Designing a minibinder against an Arthrobacter cysteine methyltransferase

The target is a cysteine methyltransferase from Arthrobacter, or possibly one domain of it, with this sequence: MRSAADYQESVLDVARLIPPAFVLTYGDIAELLECGGPRQVGAAMSRSGSAAPWWRVIRAGGLPPRGLAGEAHPHYAAEGTPLRASGSGRGQDGDYAVDLRSARWAPSAEELGELTRIRERLRGPSETDTAPTLA

The site spans two helical stretches and nearby loops, where leucines lie among charged side chains. The 76-residue minibinder starts from this sequence: QPPSDIRFLIKLRRFTKREARRQGNDRFSDRAIEEVFREAIRRGLGLRELMRLVQRAFGFDDFDDLYRSFLRVLRA

Computed backbone of the complex, before any changes:
Amino acid sequence: MRSAADYQESVLDVARLIPPAFVLTYGDIAELLECGGPRQVGAAMSRSGSAAPWWRVIRAGGLPPRGLAGEAHPHYAAEGTPLRASGSGRGQDGDYAVDLRSARWAPSAEELGELTRIRERLRGPSETDTAPTLA
Amino acid sequence: QPPSDIRFLIKLRRFTKREARRQGNDRFSDRAIEEVFREAIRRGLGLRELMRLVQRAFGFDDFDDLYRSFLRVLRA
């Protein structure tokens, strides 16, 4: 069963599952849910502020959320999130990036089951059922 | 990268769904591919063994072609 509120809550539930020291990109979450795109995931994360570990959901290339690199850094330091000190993470928001090669979440079998349940909860009334029921 | 990170799993699910459609095969479902993933993670399967499991679960022909096709996806 899907509504805008259900979509937003599904995005937050995925974010809450990401363990310390690991991250996903906005695109990763959109692909996992098979609903919406990176922009819609970003909007859901932005609306909910501190309701989820927002620093664990990042932009492509390992870039922290726009405008929040400074606020995210203490969280990465506390969790031991692998960072790249090189300039490859350059952007208007900071001089570092998360090292996605090391930090991208690799879920356990149990965590994958929880991700599956989140997607299944969302699938019911979504437009994915108007296409091949599973696009 | 490791065969079980989320980006890998997303790519393999998308590839498997596409391949099932191309072969006219209606055995693909979210539960089926996720069961394959859980089994692979539990057993610590490498890429080749995982692709054998995918082949068997969905009845795909020609393992070598399937495997090479997925390697192209990983490079993209």

The binder's first helix meets target residues from Leu24 to Glu34 and the loop around Trp105, while its second helix runs along target Leu112, Thr116 and Arg119. Every structure and outcome here comes from computation, not measurement. Each variant is compared with the baseline, the best design up to that point, and every replacement is in the binder.

1. What follows from R21P and R38Y, when binder Arg21 in the first helix has no steady target contact and Arg38 in the second grazes target Ala109, Leu112 and Gly113? The variant is predicted to bind more weakly. It cannot be placed reliably on the target, so its contacts are unknown. Proline may disrupt the helix, but either replacement could be responsible.

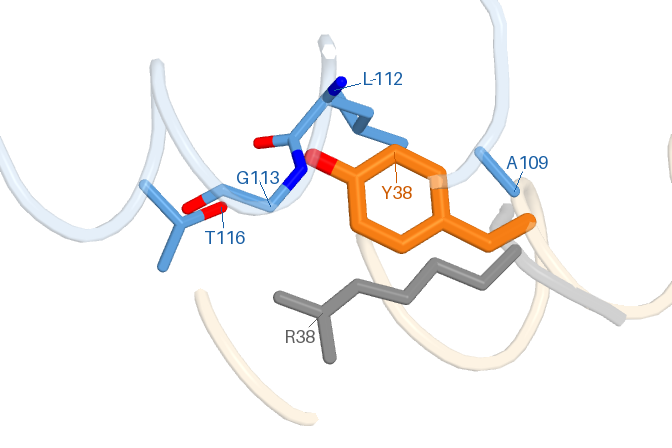
R38Y is laid onto the baseline's pose near target Ala109 and Leu112, with the old side chain gray, the new one orange and target residues blue. The close-ups each come from a single predicted structure, whose polar contacts are dashed; only those that persist from model to model count as bonds in the text.

2. How do D5W and R13M fare, given that binder Asp5, in a loop, rests on target Ala106, and binder Arg13, in the first helix, forms a salt bridge with target Glu34? Predicted affinity falls, and no dependable binding arrangement emerges. Methionine cannot keep the salt bridge, a plausible cost, though the bulky tryptophan may also contribute.

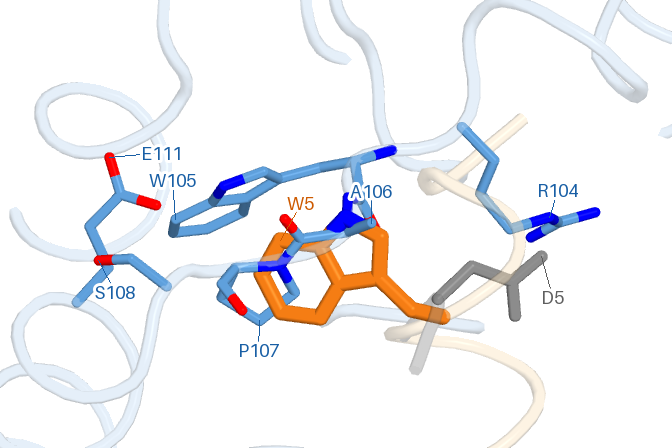
D5W is laid onto the baseline's pose beside target Arg104, Trp105 and Ala106.

3. What does R38A do alone, shortening the arginine that skims target Ala109, Leu112 and Gly113? Predicted binding is stronger, and this variant becomes the baseline. The alanine only brushes target Ala109 and Leu112, so the likely benefit is the removal of a long, charged side chain that fits awkwardly against this helix.

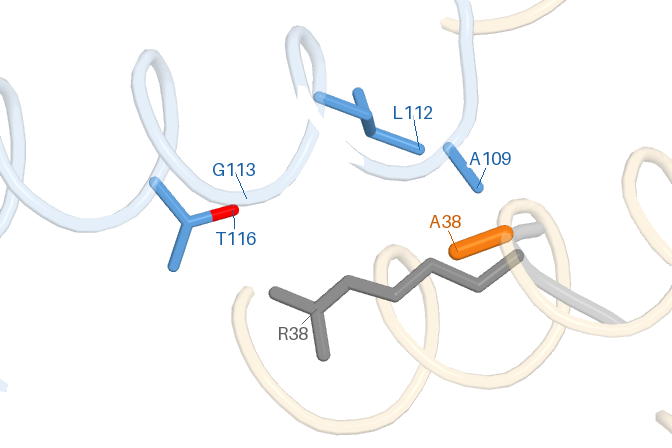
R38A is shown with target Ala109, Leu112, Gly113 and Thr116.

4. In the second helix, binder Asp30 forms salt bridges with target Arg119 and Arg123 but sits near the like charge of target Glu34. What happens with D30N plus A38D, which replaces the alanine brushing target Ala109 and Leu112? The variant comes out far behind in the prediction, with no trustworthy placement. Lost salt bridges or a new charge beside nonpolar residues could each explain this.

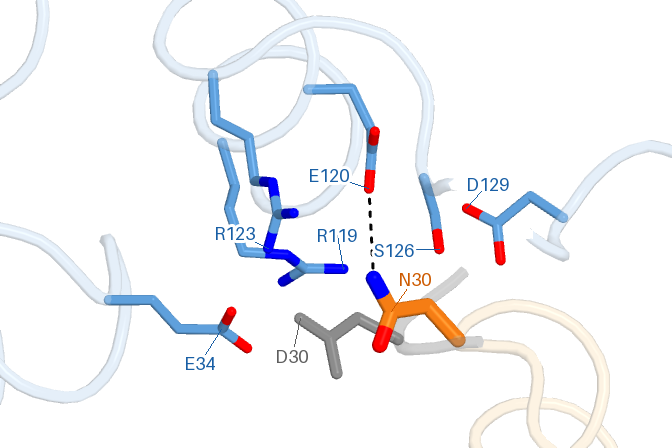
D30N is shown with target Glu34, Arg119 and Arg123.

5. What if D30S replaces that same aspartate, while E34D shortens binder Glu34, which hydrogen-bonds to target Thr116 and pairs with target Arg119? Predicted affinity rises sharply, and both replacements enter the baseline. Binder Ser30 hydrogen-bonds to target Glu34, and binder Asp34 keeps both polar links, although binder Lys17 loses its salt bridge to target Glu34. Trading repulsion for a hydrogen bond probably helps, but the two effects are not separated.

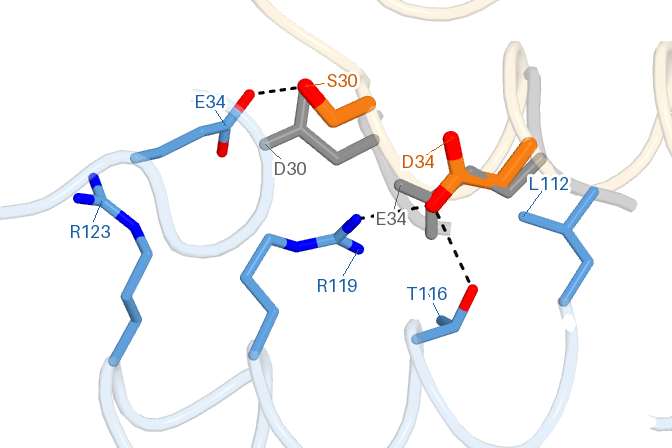
D30S and E34D are shown with target Glu34, Thr116 and Arg119.

6. Binder Phe37, in the second helix, lies against target Leu112, so what does the added hydroxyl of F37Y do? The variant is predicted to bind more weakly. Tyrosine still meets that leucine, while binder Ile10 loses touch with target Asp28 and binder Lys17 regains its salt bridge. The hydroxyl may be costly in a nonpolar contact that offers it no partner.

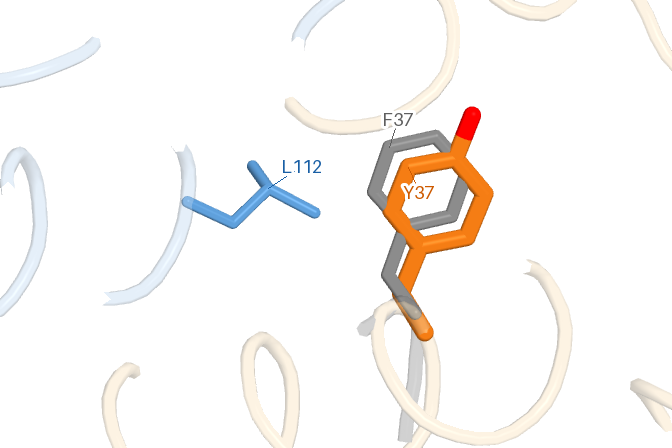
F37Y is shown beside target Leu112.

7. What comes of D5S and A38R, where binder Asp5 rests on target Arg104 and Ala106, and binder Ala38 on target Ala109? Predicted binding is weaker. The serine only grazes target Ala106, while the arginine hydrogen-bonds to the backbone of target Ala109 and meets Leu112 and Gly113. Elsewhere, binder Ile6 loses its backbone hydrogen bond to target Trp105, and binder Arg31 its salt bridge to target Glu120. These losses may outweigh the local gains.

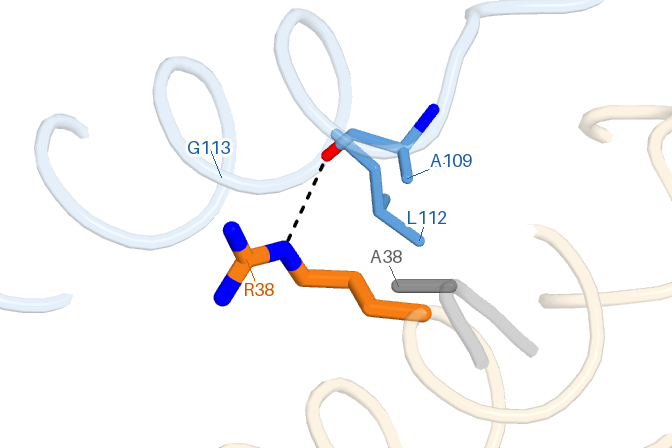
A38R is shown with target Ala109, Leu112 and Gly113.

8. Binder Ile6, in the first helix, nestles among target Leu24, Asp28, Leu32, Trp105 and Pro107. How does I6E fare? Predicted affinity falls steeply, and the binder has no reliable position. A carboxylate is probably ill suited to this largely hydrophobic patch, especially next to target Asp28.

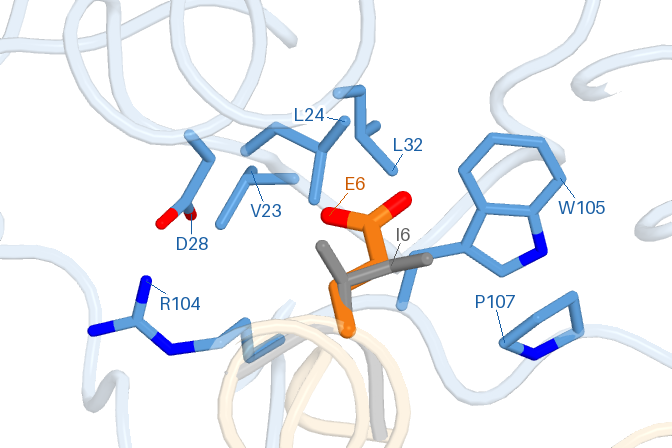
I6E is laid onto the baseline's pose among target Leu24, Asp28, Leu32 and Trp105.

9. What is the effect of I10Q and E35I, when binder Ile10 in the first helix leans on target Asp28 and Glu31, and binder Glu35 in the second skims target Ala131 and Leu134? The variant comes out far behind in the prediction. The glutamine keeps only target Glu31, and the new isoleucine meets target Pro132. Hydrogen bonds appear to target Asp129 and Thr130, but binder Arg13 loses its bonds to target Glu31, Leu32 and Glu34. Contacts near the target's end apparently cannot make up for a loosened first helix.

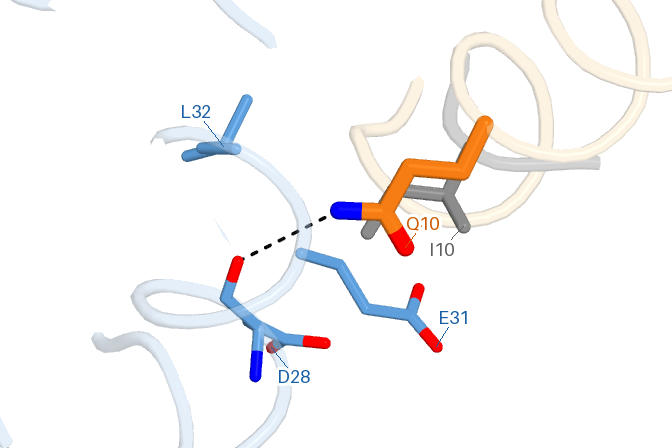
I10Q is shown with target Asp28, Glu31 and Leu32.

10. What if I10T replaces that isoleucine against target Asp28 and Glu31, while A38L enlarges the alanine on target Ala109? Predicted binding is much weaker. The threonine retains only target Glu31, and the leucine reaches target Ala109 and Leu112. Hydrogen bonds from binder Ile6 to target Trp105 and from binder Asp34 to target Thr116 disappear. Less nonpolar surface at one position, or more bulk at the other, may unsettle the fit.

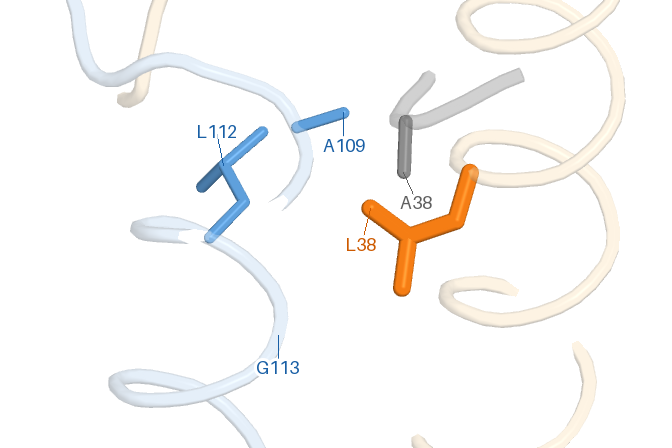
A38L is shown with target Ala109, Leu112 and Gly113.

11. Binder Arg31, in the second helix, forms a salt bridge with target Glu120. How does R31N fare alongside A38L, again replacing the alanine on target Ala109? The variant is predicted to bind far more weakly. The asparagine hydrogen-bonds to target Arg119 and Glu120, and the leucine adds contact with target Leu112, but binder Arg42 leaves target Ala109. The missing charge pair and crowding by leucine are both plausible causes.

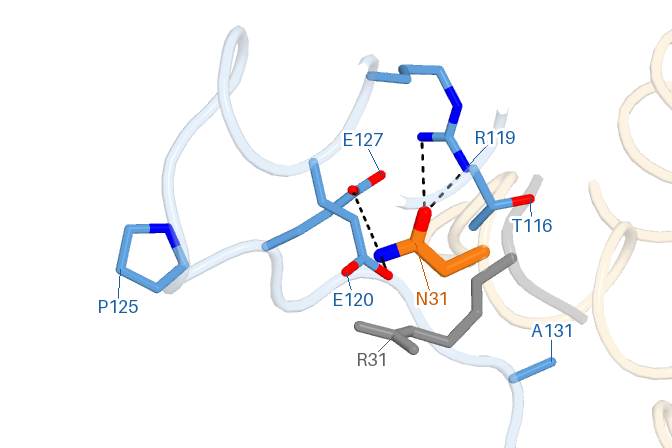
R31N is shown with target Thr116, Arg119 and Glu120.

12. What do R7W and D34Q bring, given that binder Arg7 in the first helix lies against the similarly charged target Arg104, and binder Asp34 bonds to target Thr116 and Arg119? Predicted affinity falls a long way, and the arrangement of the complex is uncertain. Any relief of repulsion may be outweighed by tryptophan's bulk or by glutamine's inability to form a salt bridge.

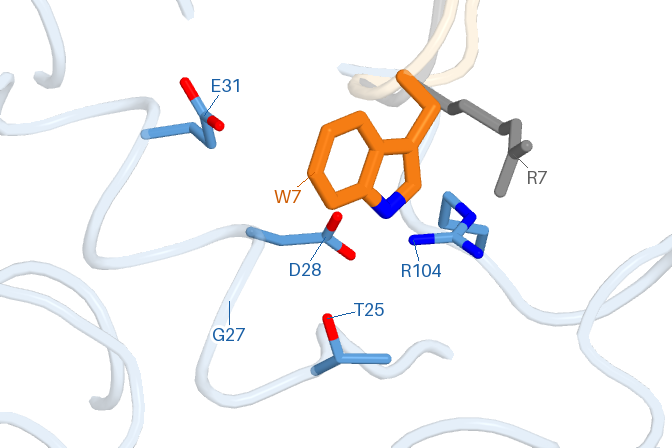
R7W is laid onto the baseline's pose near target Asp28, Glu31 and Arg104.

13. In the binder's loops, Ser4 lightly touches target Ala106 and Pro107, and Ser29 grazes target Asp129. What follows from S4R and S29D? Predicted binding is about the same, and the baseline stays. The arginine makes the same faint contacts and the aspartate has no steady partner, suggesting that these peripheral side chains contribute little.

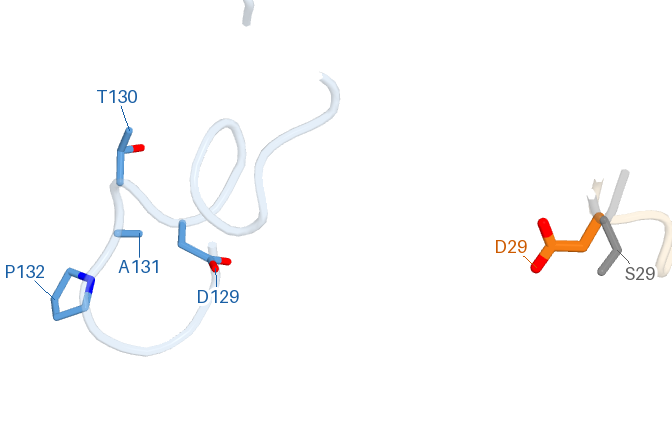
S29D is shown with target Asp129, Thr130, Ala131 and Pro132.

14. How do S30D and I41L fare, when binder Ser30 hydrogen-bonds to target Glu34 and binder Ile41, in the second helix, skims target Pro107, Ser108, Ala109 and Leu112? They come out far behind in the prediction. The leucine rests on target Ala109. The aspartate pairs with target Arg119 but again sits near target Glu34, and binder Arg13 loses its hydrogen bond to the backbone of target Glu31. Repulsion between the acids is a likely cost, though I41L may share the blame.

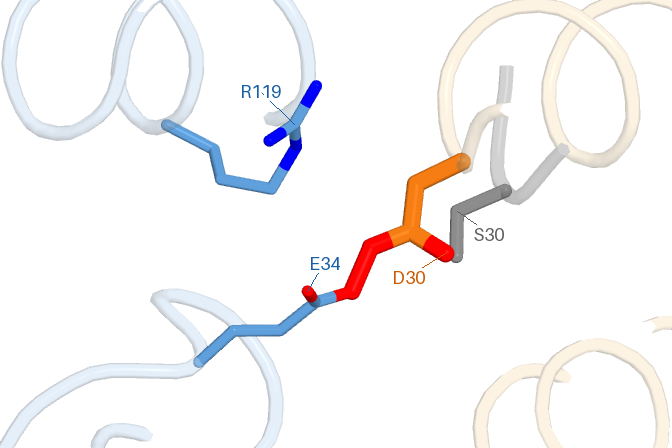
S30D is shown with target Glu34 and Arg119.

15. What if S30D, again replacing the serine bonded to target Glu34, comes with F28L, at a loop residue that brushes target Thr128 and Asp129? Predicted binding is much weaker. The leucine grazes only target Thr128. The aspartate pairs with target Arg119 close to target Glu34, while binder Arg13 loses its bonds to target Glu31 and Glu34. A second large loss involving S30D strengthens the case against an acid here, without isolating it.

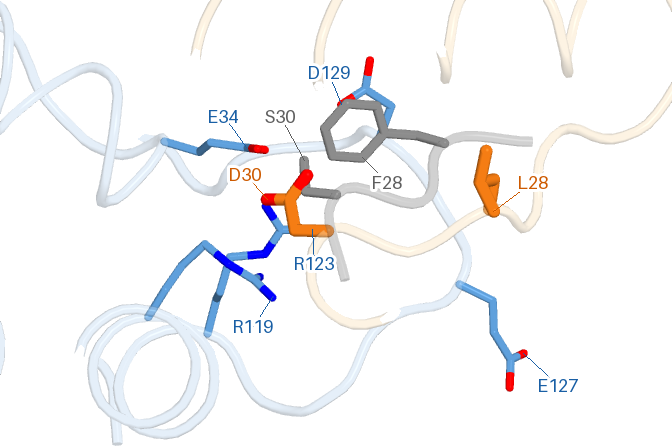
S30D and F28L are shown with target Glu34, Arg119 and Asp129.

16. What does a positive charge do when I6K replaces the isoleucine among target Leu24, Asp28, Leu32, Trp105 and Pro107? The variant is predicted to bind far more weakly and cannot be positioned with confidence. Since either charge alone is heavily penalized, the patch probably needs a nonpolar side chain.

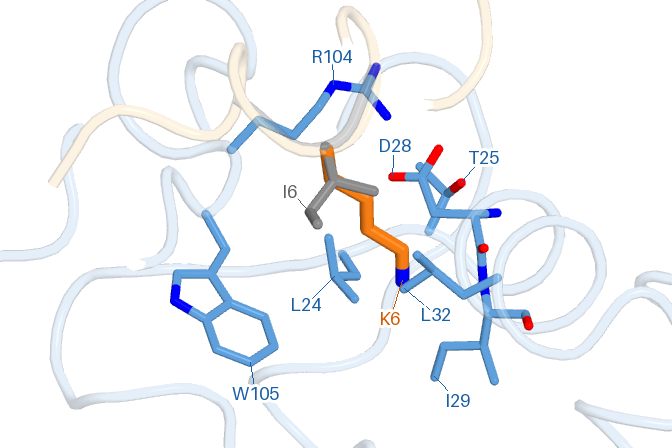
I6K is laid onto the baseline's pose among target Leu24, Asp28, Leu32 and Trp105.

17. Binder Arg13 hydrogen-bonds to the backbone of target Glu31 and Leu32 and pairs with target Glu34, but lies near the positive target Arg119. What does R13D do? Predicted affinity falls sharply. The aspartate forms a salt bridge with target Arg119 but faces the like charge of target Glu34, which loses its hydrogen bond to binder Ser30. Despite new salt bridges from binder Arg7 and Lys17, arginine's reach and charge seem to matter more here.

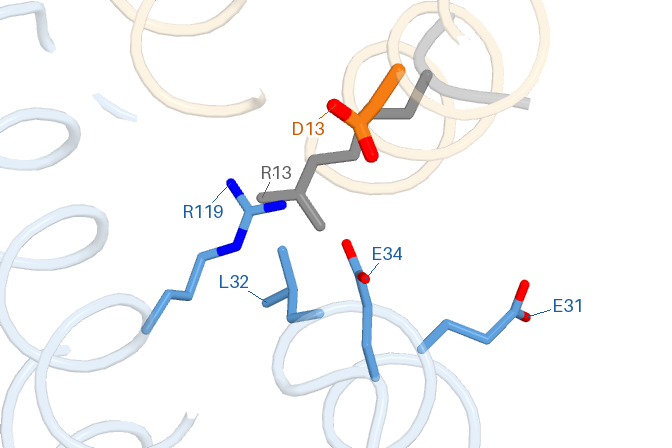
R13D is shown with target Glu31, Leu32, Glu34 and Arg119.

18. What comes of P3R and D34E, when binder Pro3, in a loop, has no steady contact and binder Asp34 bonds to target Thr116 and Arg119? The variant is predicted to bind more tightly, and both replacements are kept. The arginine rests on target Ser102 and hydrogen-bonds to the backbone of target Arg101, Ser102 and Arg104. The glutamate keeps the aspartate's partners, while binder Arg13 loses its bond to target Leu32 but settles against target Glu34. The new loop contacts are the likelier source of the gain, though neither replacement is tested alone.

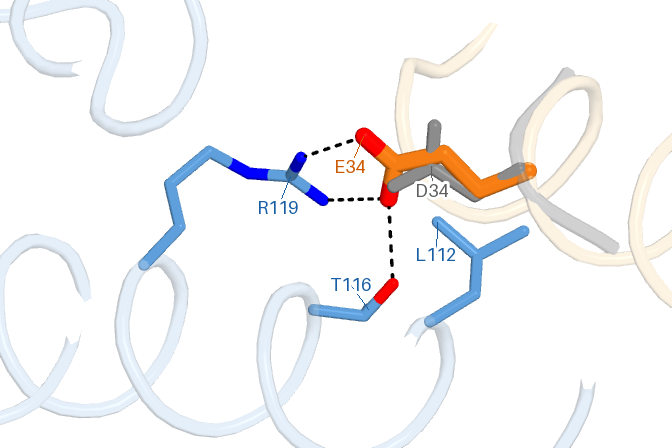
D34E is shown with target Leu112, Thr116 and Arg119.

Variant 18 is the best design overall, coming out far ahead of the start in the prediction, with a confidently modelled interface. It carries P3R, D30S and R38A, and binder position 34 is back to glutamate. Its sequence is: QPRSDIRFLIKLRRFTKREARRQGNDRFSSRAIEEVFAEAIRRGLGLRELMRLVQRAFGFDDFDDLYRSFLRVLRA

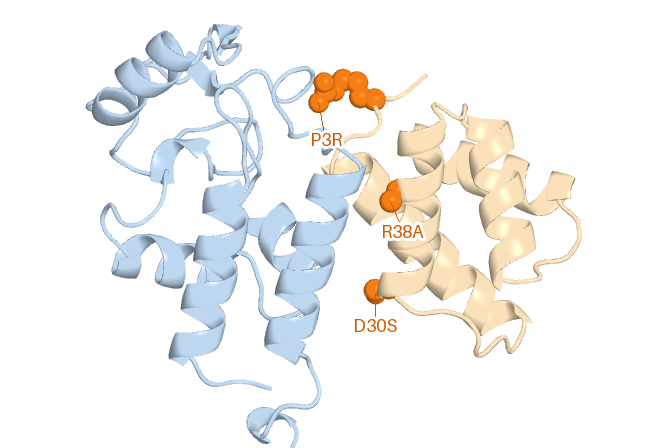
The final complex has the target in pale blue and the binder in pale orange, with side chains that differ from the start as orange spheres.

On the binder's first helix, the predictions favor a hydrophobic Ile6 against target Leu24, Leu32 and Trp105, and a long, positive Arg13 reaching target Glu34 and the nearby backbone. On the second helix, they favor phenylalanine over tyrosine at 37, against target Leu112, and a small alanine at 38, against target Ala109. Each of these preferences has support from a single replacement.

Paired replacements suggest, less firmly, that the binder benefits from a nonpolar Ile10, a small neutral Ser30 bonding to target Glu34, an Arg31 facing target Glu120, and an Arg3 reaching the backbone around target Ser102. Either acid at binder position 34 can engage target Thr116 and Arg119.

The predictions disfavor a charge at binder position 6, an acid at 13 and probably at 30, and bulk at 38. They also favor keeping the existing network intact, since a new salt bridge or hydrogen bond often fails to compensate when it brings like charges together or comes with losses elsewhere.